Q: How can a small binder cover a patch of aromatic and aliphatic side chains while accommodating the charges around it? That is the problem posed by this site on Gp65 from Caballeronia.

The target, possibly one domain of the protein: MGAYVYIHKPGLPGAVSQTAVRRADGKQHWISFPDCPFAGIEEEYEIYFPYPRNLEMRAQLVAWLDYWNLSYGVER

The starting minibinder: QLAIKAVLYSIAFKINRQGVTDPDEIKRIFKNDFPGLTDDDLDEIVRIVQDYMASGADSDAEFDALVEKFYPIAAAADARSGGAGARRNQ

The predicted pose of the binder on its target:
């Protein structure tokens, strides 16, 4: 698996969490946000996003994270 | 197009992280975002996914290559459907 980004669900601003769209498969494993370039995988305490090598796509994801001042980590 | 690739990266990420190998689940995930995919397209996509998962691939370069294999199939499907599926997050 390539690199990924994660954010923590506790502390997400209401303005962000209220915009979330989940796919209705009964598991809530897939979550989307306006202006975020990728759909994320929703877990109990974290949400995970792909972090592809394409710098333009990385910049789009980071711009969304920075706009909302979200605390995030990058893992390999 | 970047929008199509962003959707494909999201799909590939979900499949890889959650270990999705069931052909029907793979087809459902792709068809939901690319309704223009034909049954032949979906069979090819299933083959691509299953080969990737069986190979033990784990690098960023291999993940990018996976998305590049999907791209021509998805782009053709997107063109047939007028782009409706591929623009869900863009």
């Amino acid at each position: 698996m390539g690199a990924y980004v994660y954010i923590h669900k506790p502390g997400l601003p209401g303005a962000v969490s209220q915009t979330a769209v989940r796919r209705a498969d009964g598991k809530q494993h897939w979550i989307s946000f306006p202006d975020c370039p990728f759909a994320g995988i929703e877990e109990e305490y974290e949400i995970y996003f792909p972090y592809p090598r394409n710098l333009e796509m990385r910049a789009q994801l980071v711009a969304w994270l920075d706009y909302w001042n979200l605390s995030y980590g990058v893992e390999r | 197009q970047l929008a199509i690739k962003a959707v494909l990266y999201s799909i590939a990420f979900k499949i890889n992280r959650q270990g999705v190998t069931d052909p029907d689940e793979i087809k459902r995930i792709f068809k939901n975002d690319f309704p223009g995919l034909t049954d032949d397209d979906l069979d090819e996509i299933v083959r691509i996914v299953q080969d990737y998962m069986a190979s033990g691939a784990d690098s960023d370069a291999e993940f990018d290559a996976l998305v590049e294999k999907f791209y021509p199939i998805a782009a053709a499907a997107d063109a047939r459907s007028g782009g409706a599926g591929a623009r869900r997050n863009q």

A: The binder lays helix 1 across target W30, F38, I41 and P50, while aspartates on helices 2 and 4 meet target R23 and R53. All structures and binding effects here are predictions, not laboratory measurements.

Q: What comes of swapping the binder's F to W at position 13 and N to T at position 89?

A: The mutant ranks far worse, with no reliable placement on the target. F13 originally nestles among target M1, Y4, I41, Y48, F49 and P50, and N89 hydrogen-bonds to target S32. Tryptophan may be too bulky, though neither swap is isolated.

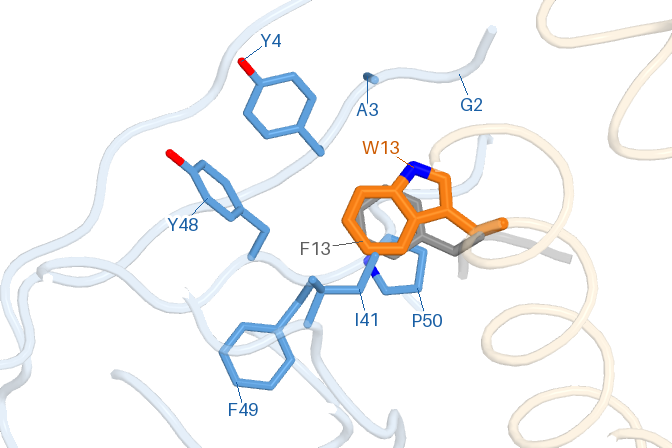
F to W at position 13 near target Y4, I41 and Y48, with the old side chain gray, the new orange and target residues blue. Throughout, dashed lines are the polar contacts of just the one model drawn; a bond that most other predictions lack is treated as absent in the text.

Q: And E to D at position 62, with N to H at position 89?

A: Predicted binding holds level. Loop residue 89 trades its hydrogen bond to target S32 for packing against target W30, while position 62 makes no lasting contact either way.

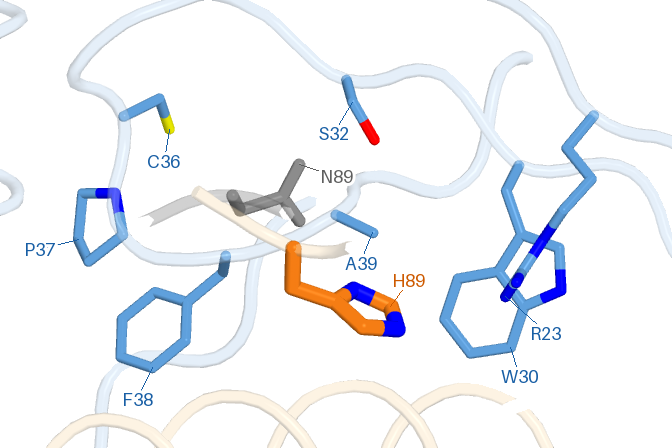
N to H at position 89, near target W30 and S32.

Q: What about R to V at position 17, F to P at position 63 and Q to Y at position 90?

A: It ranks about the same. Valine keeps arginine's contacts with target M1 and I41 but loses Y48. The other new residues only graze the target.

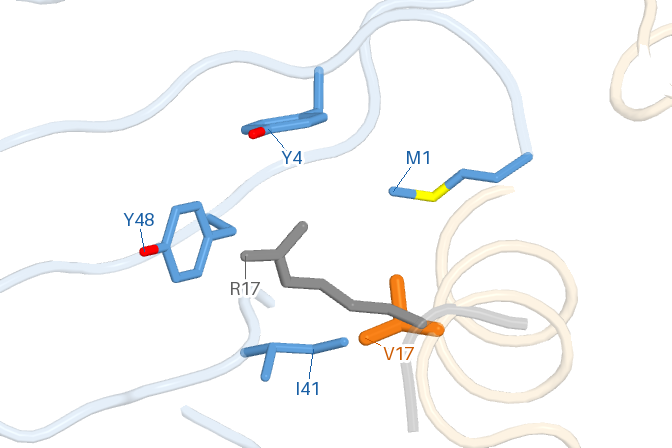
R to V at position 17, near target M1, I41 and Y48.

Q: K to L at position 14, with D to K at position 64?

A: This pair is predicted to diminish binding sharply, and its bound arrangement is uncertain. K14 originally lies against target W30 and I41, and D64 against target R53, which might repel a lysine.

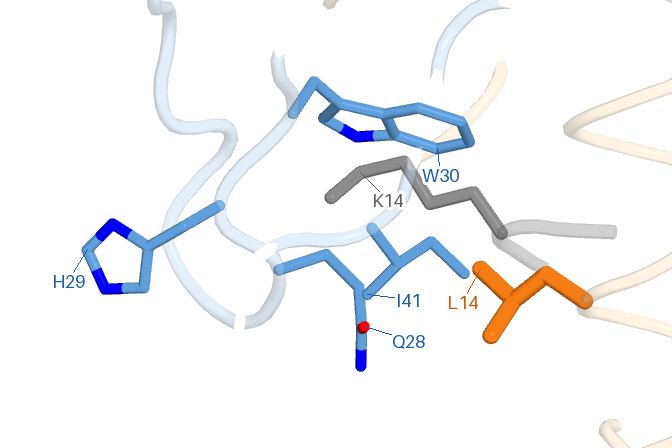
K to L at position 14, near target W30 and I41.

Q: How about L to M at position 2, D to V at position 58 and D to R at position 64?

A: The mutant ranks far worse, again without a dependable structure. Beforehand, L2 touches target E56, and D58 shares a backbone hydrogen bond with target M1. A positive charge facing target R53 is again a suspect, though unproven.

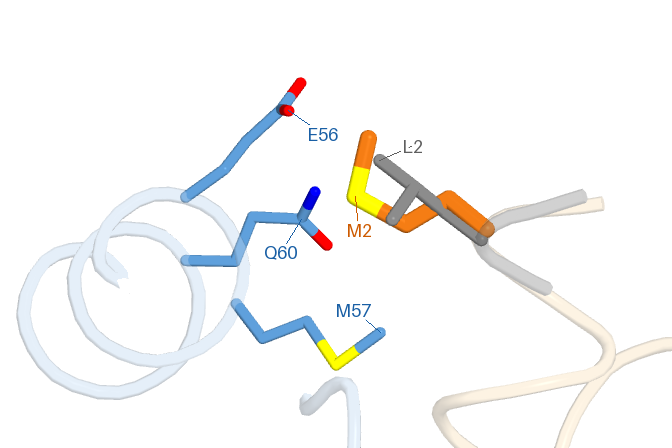
L to M at position 2, near target E56 and M57.

Q: D to E at position 60, with R to D at position 88?

A: The ranking hardly moves. The longer glutamate gives up a hydrogen bond to the target's A3 backbone and forms a salt bridge with target R58, plausibly an even trade. Position 88 has no steady contact.

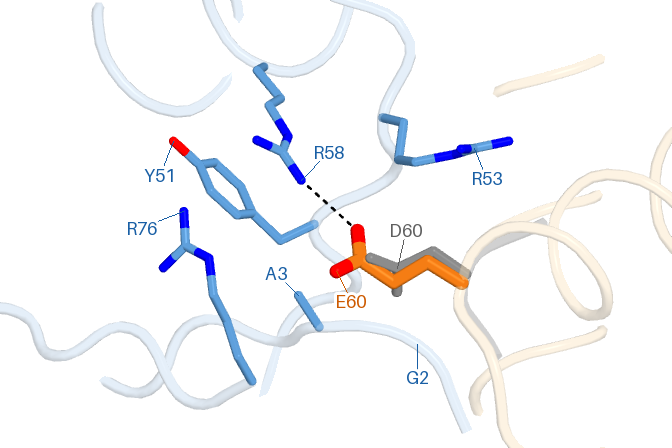
D to E at position 60, near target A3, R53 and R58.

Q: What follows from Y to L at position 9 and D to L at position 60?

A: Together they are predicted to diminish binding. L9 still covers target F38, P52 and M57, and adds P50. L60, however, loses the aspartate's hold on target A3 and R53, suggesting that this edge suits a polar residue.

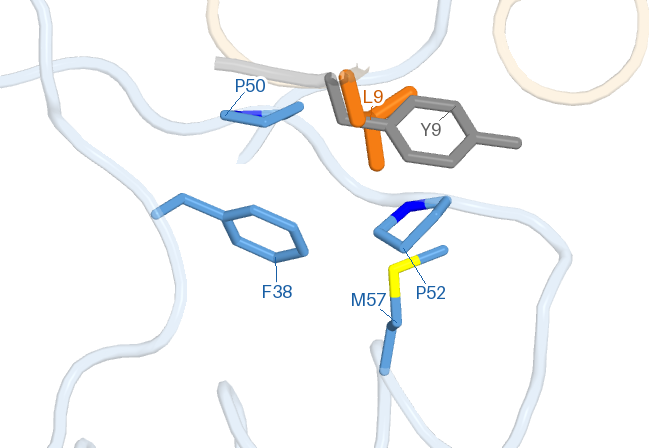
Y to L at position 9, near target F38, P52 and M57.

Q: F to I at position 13, with Q to S at position 18?

A: That ranks worse. Isoleucine reaches only target I41 and P50, probably underfilling the aromatic pocket, and serine loses glutamine's faint touch on I41.

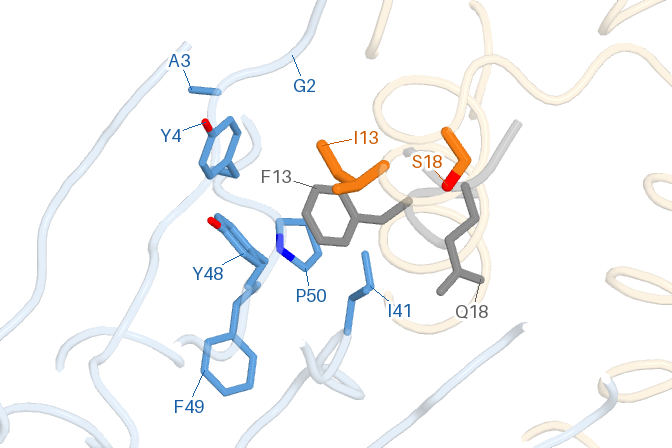
F to I at position 13 and Q to S at position 18, with target Y4, I41 and P50.

Q: And A to E at position 6, F to V at position 13 and K to Y at position 14?

A: This mutant ranks worse, and the binder shifts. E6 adds contact with target P37, and Y14 with target Q28, but V13 loses target M1, Y48 and F49. The gains apparently cannot replace the phenyl ring.

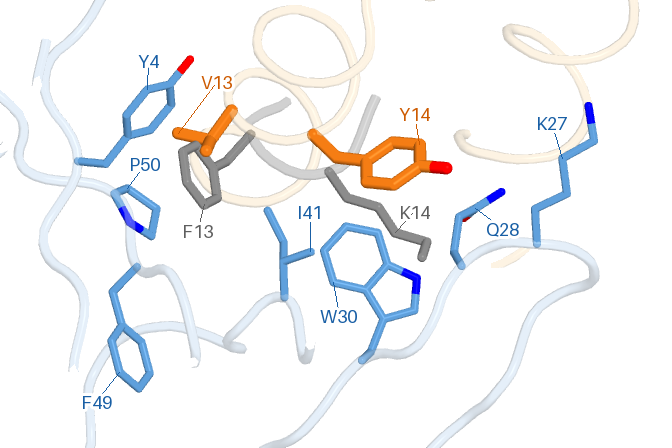
F to V at position 13 and K to Y at position 14, near target Q28, W30 and I41.

Q: K to I at position 14, with D to H at position 64?

A: Predicted binding is essentially unchanged. I14 keeps target W30 and I41 and adds Q28, while H64 stays against target R53. Histidine is mostly neutral, which fits the idea that positive charge is the trouble at 64.

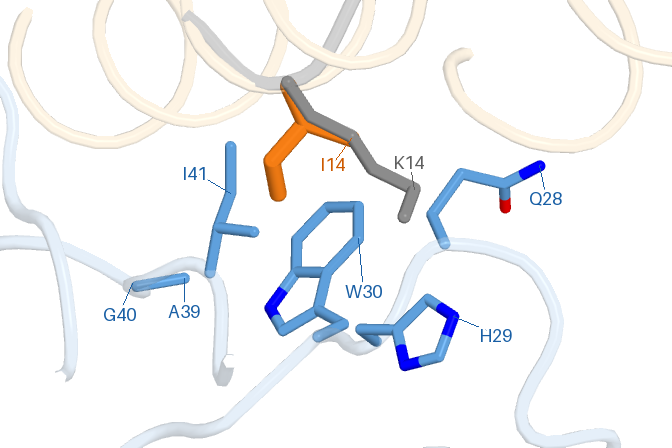
K to I at position 14, near target Q28, W30 and I41.

Q: What of F to Q at position 13 and A to Y at position 61?

A: They are predicted to diminish binding greatly, and no trustworthy complex emerges. A polar amide probably suits F13's hydrophobic pocket poorly, although tyrosine could also crowd target R53, which A61 just brushes.

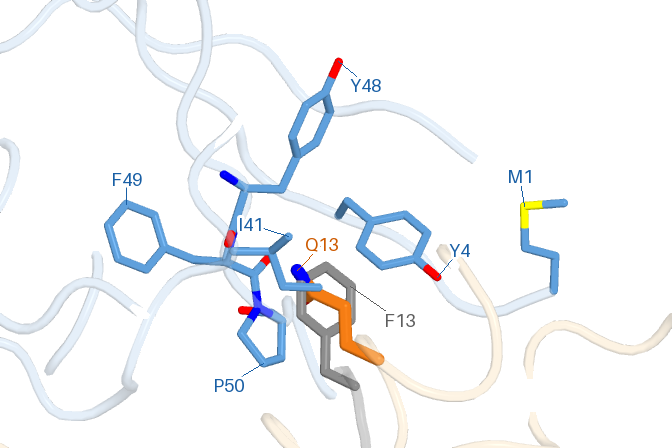
F to Q at position 13, near target Y4, Y48 and F49.

Q: N to D at position 16, with G to I at position 85?

A: The mutant ranks better and becomes the running best, carrying both swaps forward. Residue 16 rests on target M1 before and after, and 85 has no steady contact. Binder K14 gains a hydrogen bond to the target's H29 backbone while binder S10 leaves target W30, so the contacts offer no clear explanation.

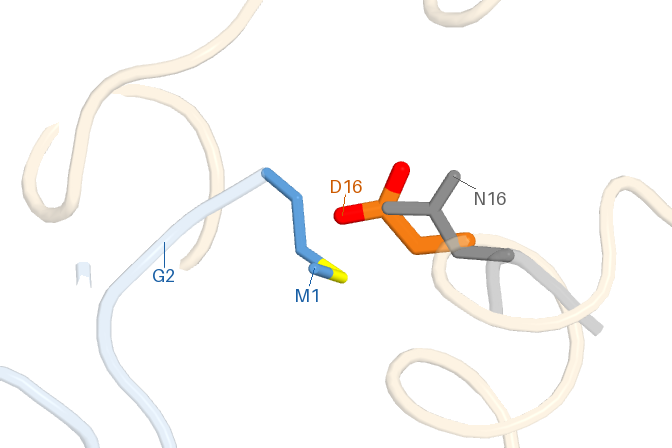
N to D at position 16, near target M1 and G2.

Q: From there, E to D at position 25 and D to N at position 33?

A: These helix 2 swaps are predicted to boost binding, and both join the running best. Binder residue 25 exchanges a hydrogen bond with target Q28 for a salt bridge with target K27, while 33 goes from a salt bridge to a hydrogen bond with target R23. The shorter acid may pair well with the lysine, but either swap could be responsible.

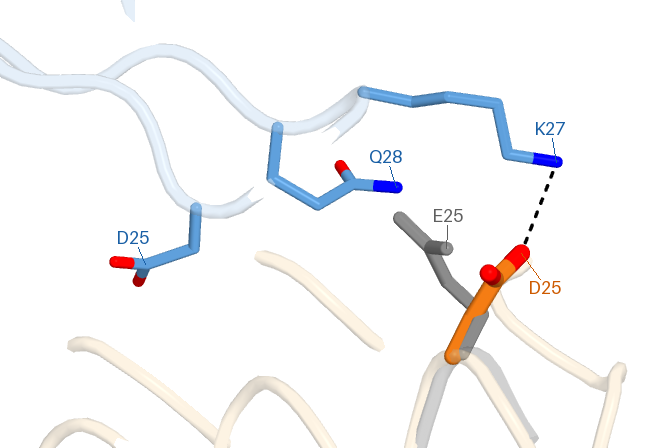
E to D at binder position 25, near target K27 and Q28.

Q: How about Q to N at position 1, K to P at position 14 and Q to K at position 18?

A: This ranks better, and all three are kept. Proline retains contact with target Q28, W30 and I41 without lysine's bond to target H29. K18 leaves target I41, and position 1 stays free. Elsewhere, binder I11 meets target W30 and binder D16 hydrogen-bonds to the target's G2 backbone. Proline usually disrupts helices, but here it may subtly reseat helix 1.

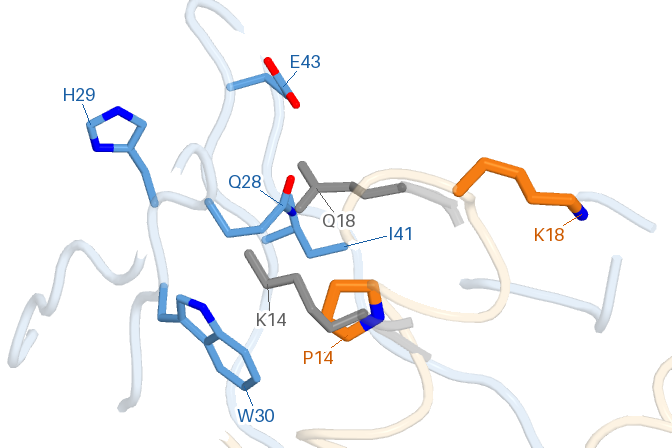
K to P at position 14 and Q to K at position 18, with target Q28, W30 and I41.

Q: I to N at position 11, with R to K at position 17?

A: Against the running best, it ranks worse. Asparagine scarcely reaches target W30, where isoleucine sits snugly, while K17 keeps target M1 and Y48 and adds Y4. Lost hydrophobic cover on W30 seems the likelier cause.

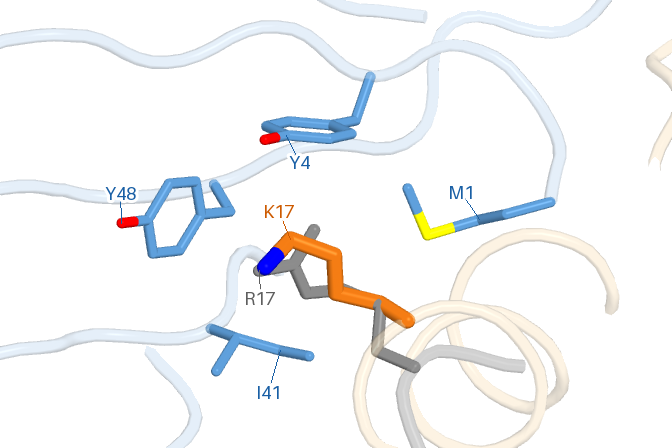
R to K at position 17, near target M1, Y4 and Y48.

Q: Y to E at position 9, I to P at position 29 and A to G at position 61?

A: The combination ranks far worse. E9 loses target M57 and puts a charge against nonpolar target F38, P50 and P52, which is probably costly. P29 loses target D25, G61 nearly lets go of target R53, and both may destabilize their helices.

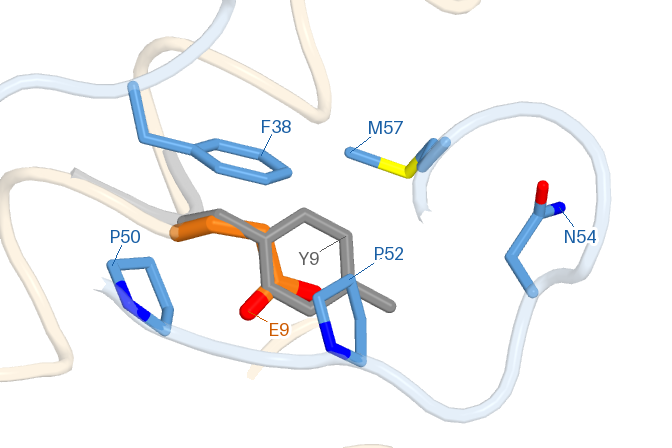
Y to E at position 9, near target F38, P52 and M57.

Q: And S to I at position 10, A to E at position 61 and F to Y at position 63?

A: These are predicted to diminish binding steeply. Isoleucine touches more of the target but cannot make serine's hydrogen bond to the target's A39 backbone. Its bulk may displace its neighbours, since binder Y9 loses target F38 and binder F13 loses target F49 and P50. E61 stays on target R53, and Y63 settles against target G2.

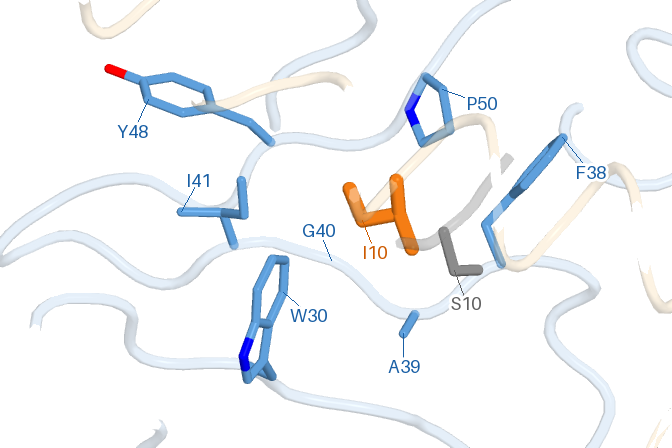
S to I at position 10, near target W30, A39 and P50.

Q: Which design ranks best overall?

A: The one carrying N1, P14, D16, K18, D25, N33 and I85. It ranks far better than the start, with a confidently predicted interface.

Its sequence: NLAIKAVLYSIAFPIDRKGVTDPDDIKRIFKNNFPGLTDDDLDEIVRIVQDYMASGADSDAEFDALVEKFYPIAAAADARSGGAIARRNQ

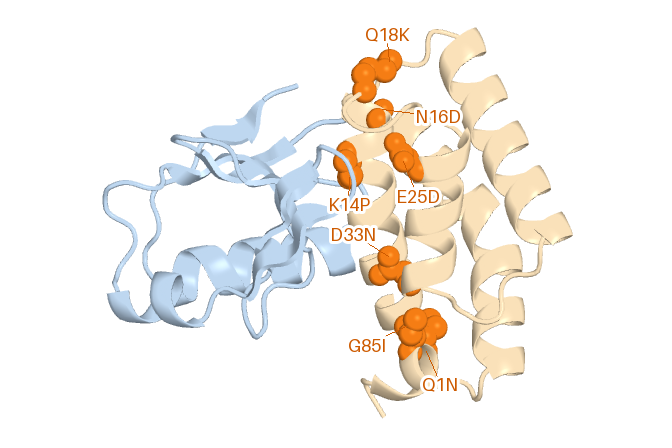
The final complex, with the target pale blue, the binder pale orange and side chains that differ from the start as orange spheres.

Q: What does this target want from a binder?

A: The swaps come in groups, so individual roles are inferred. On helix 1, the predictions favor phenylalanine at 13 for the pocket around target Y48, tyrosine at 9 over target F38 and M57, a small hydrogen-bond donor at 10, and nonpolar contact with target W30 from I11 and P14. Around that core, they favor binder D16, D25 and N33, and an acid at 60. They disfavor larger, smaller or polar residues at 13, charge at 9, bulk at 10, and lysine or arginine at 64 beside target R53.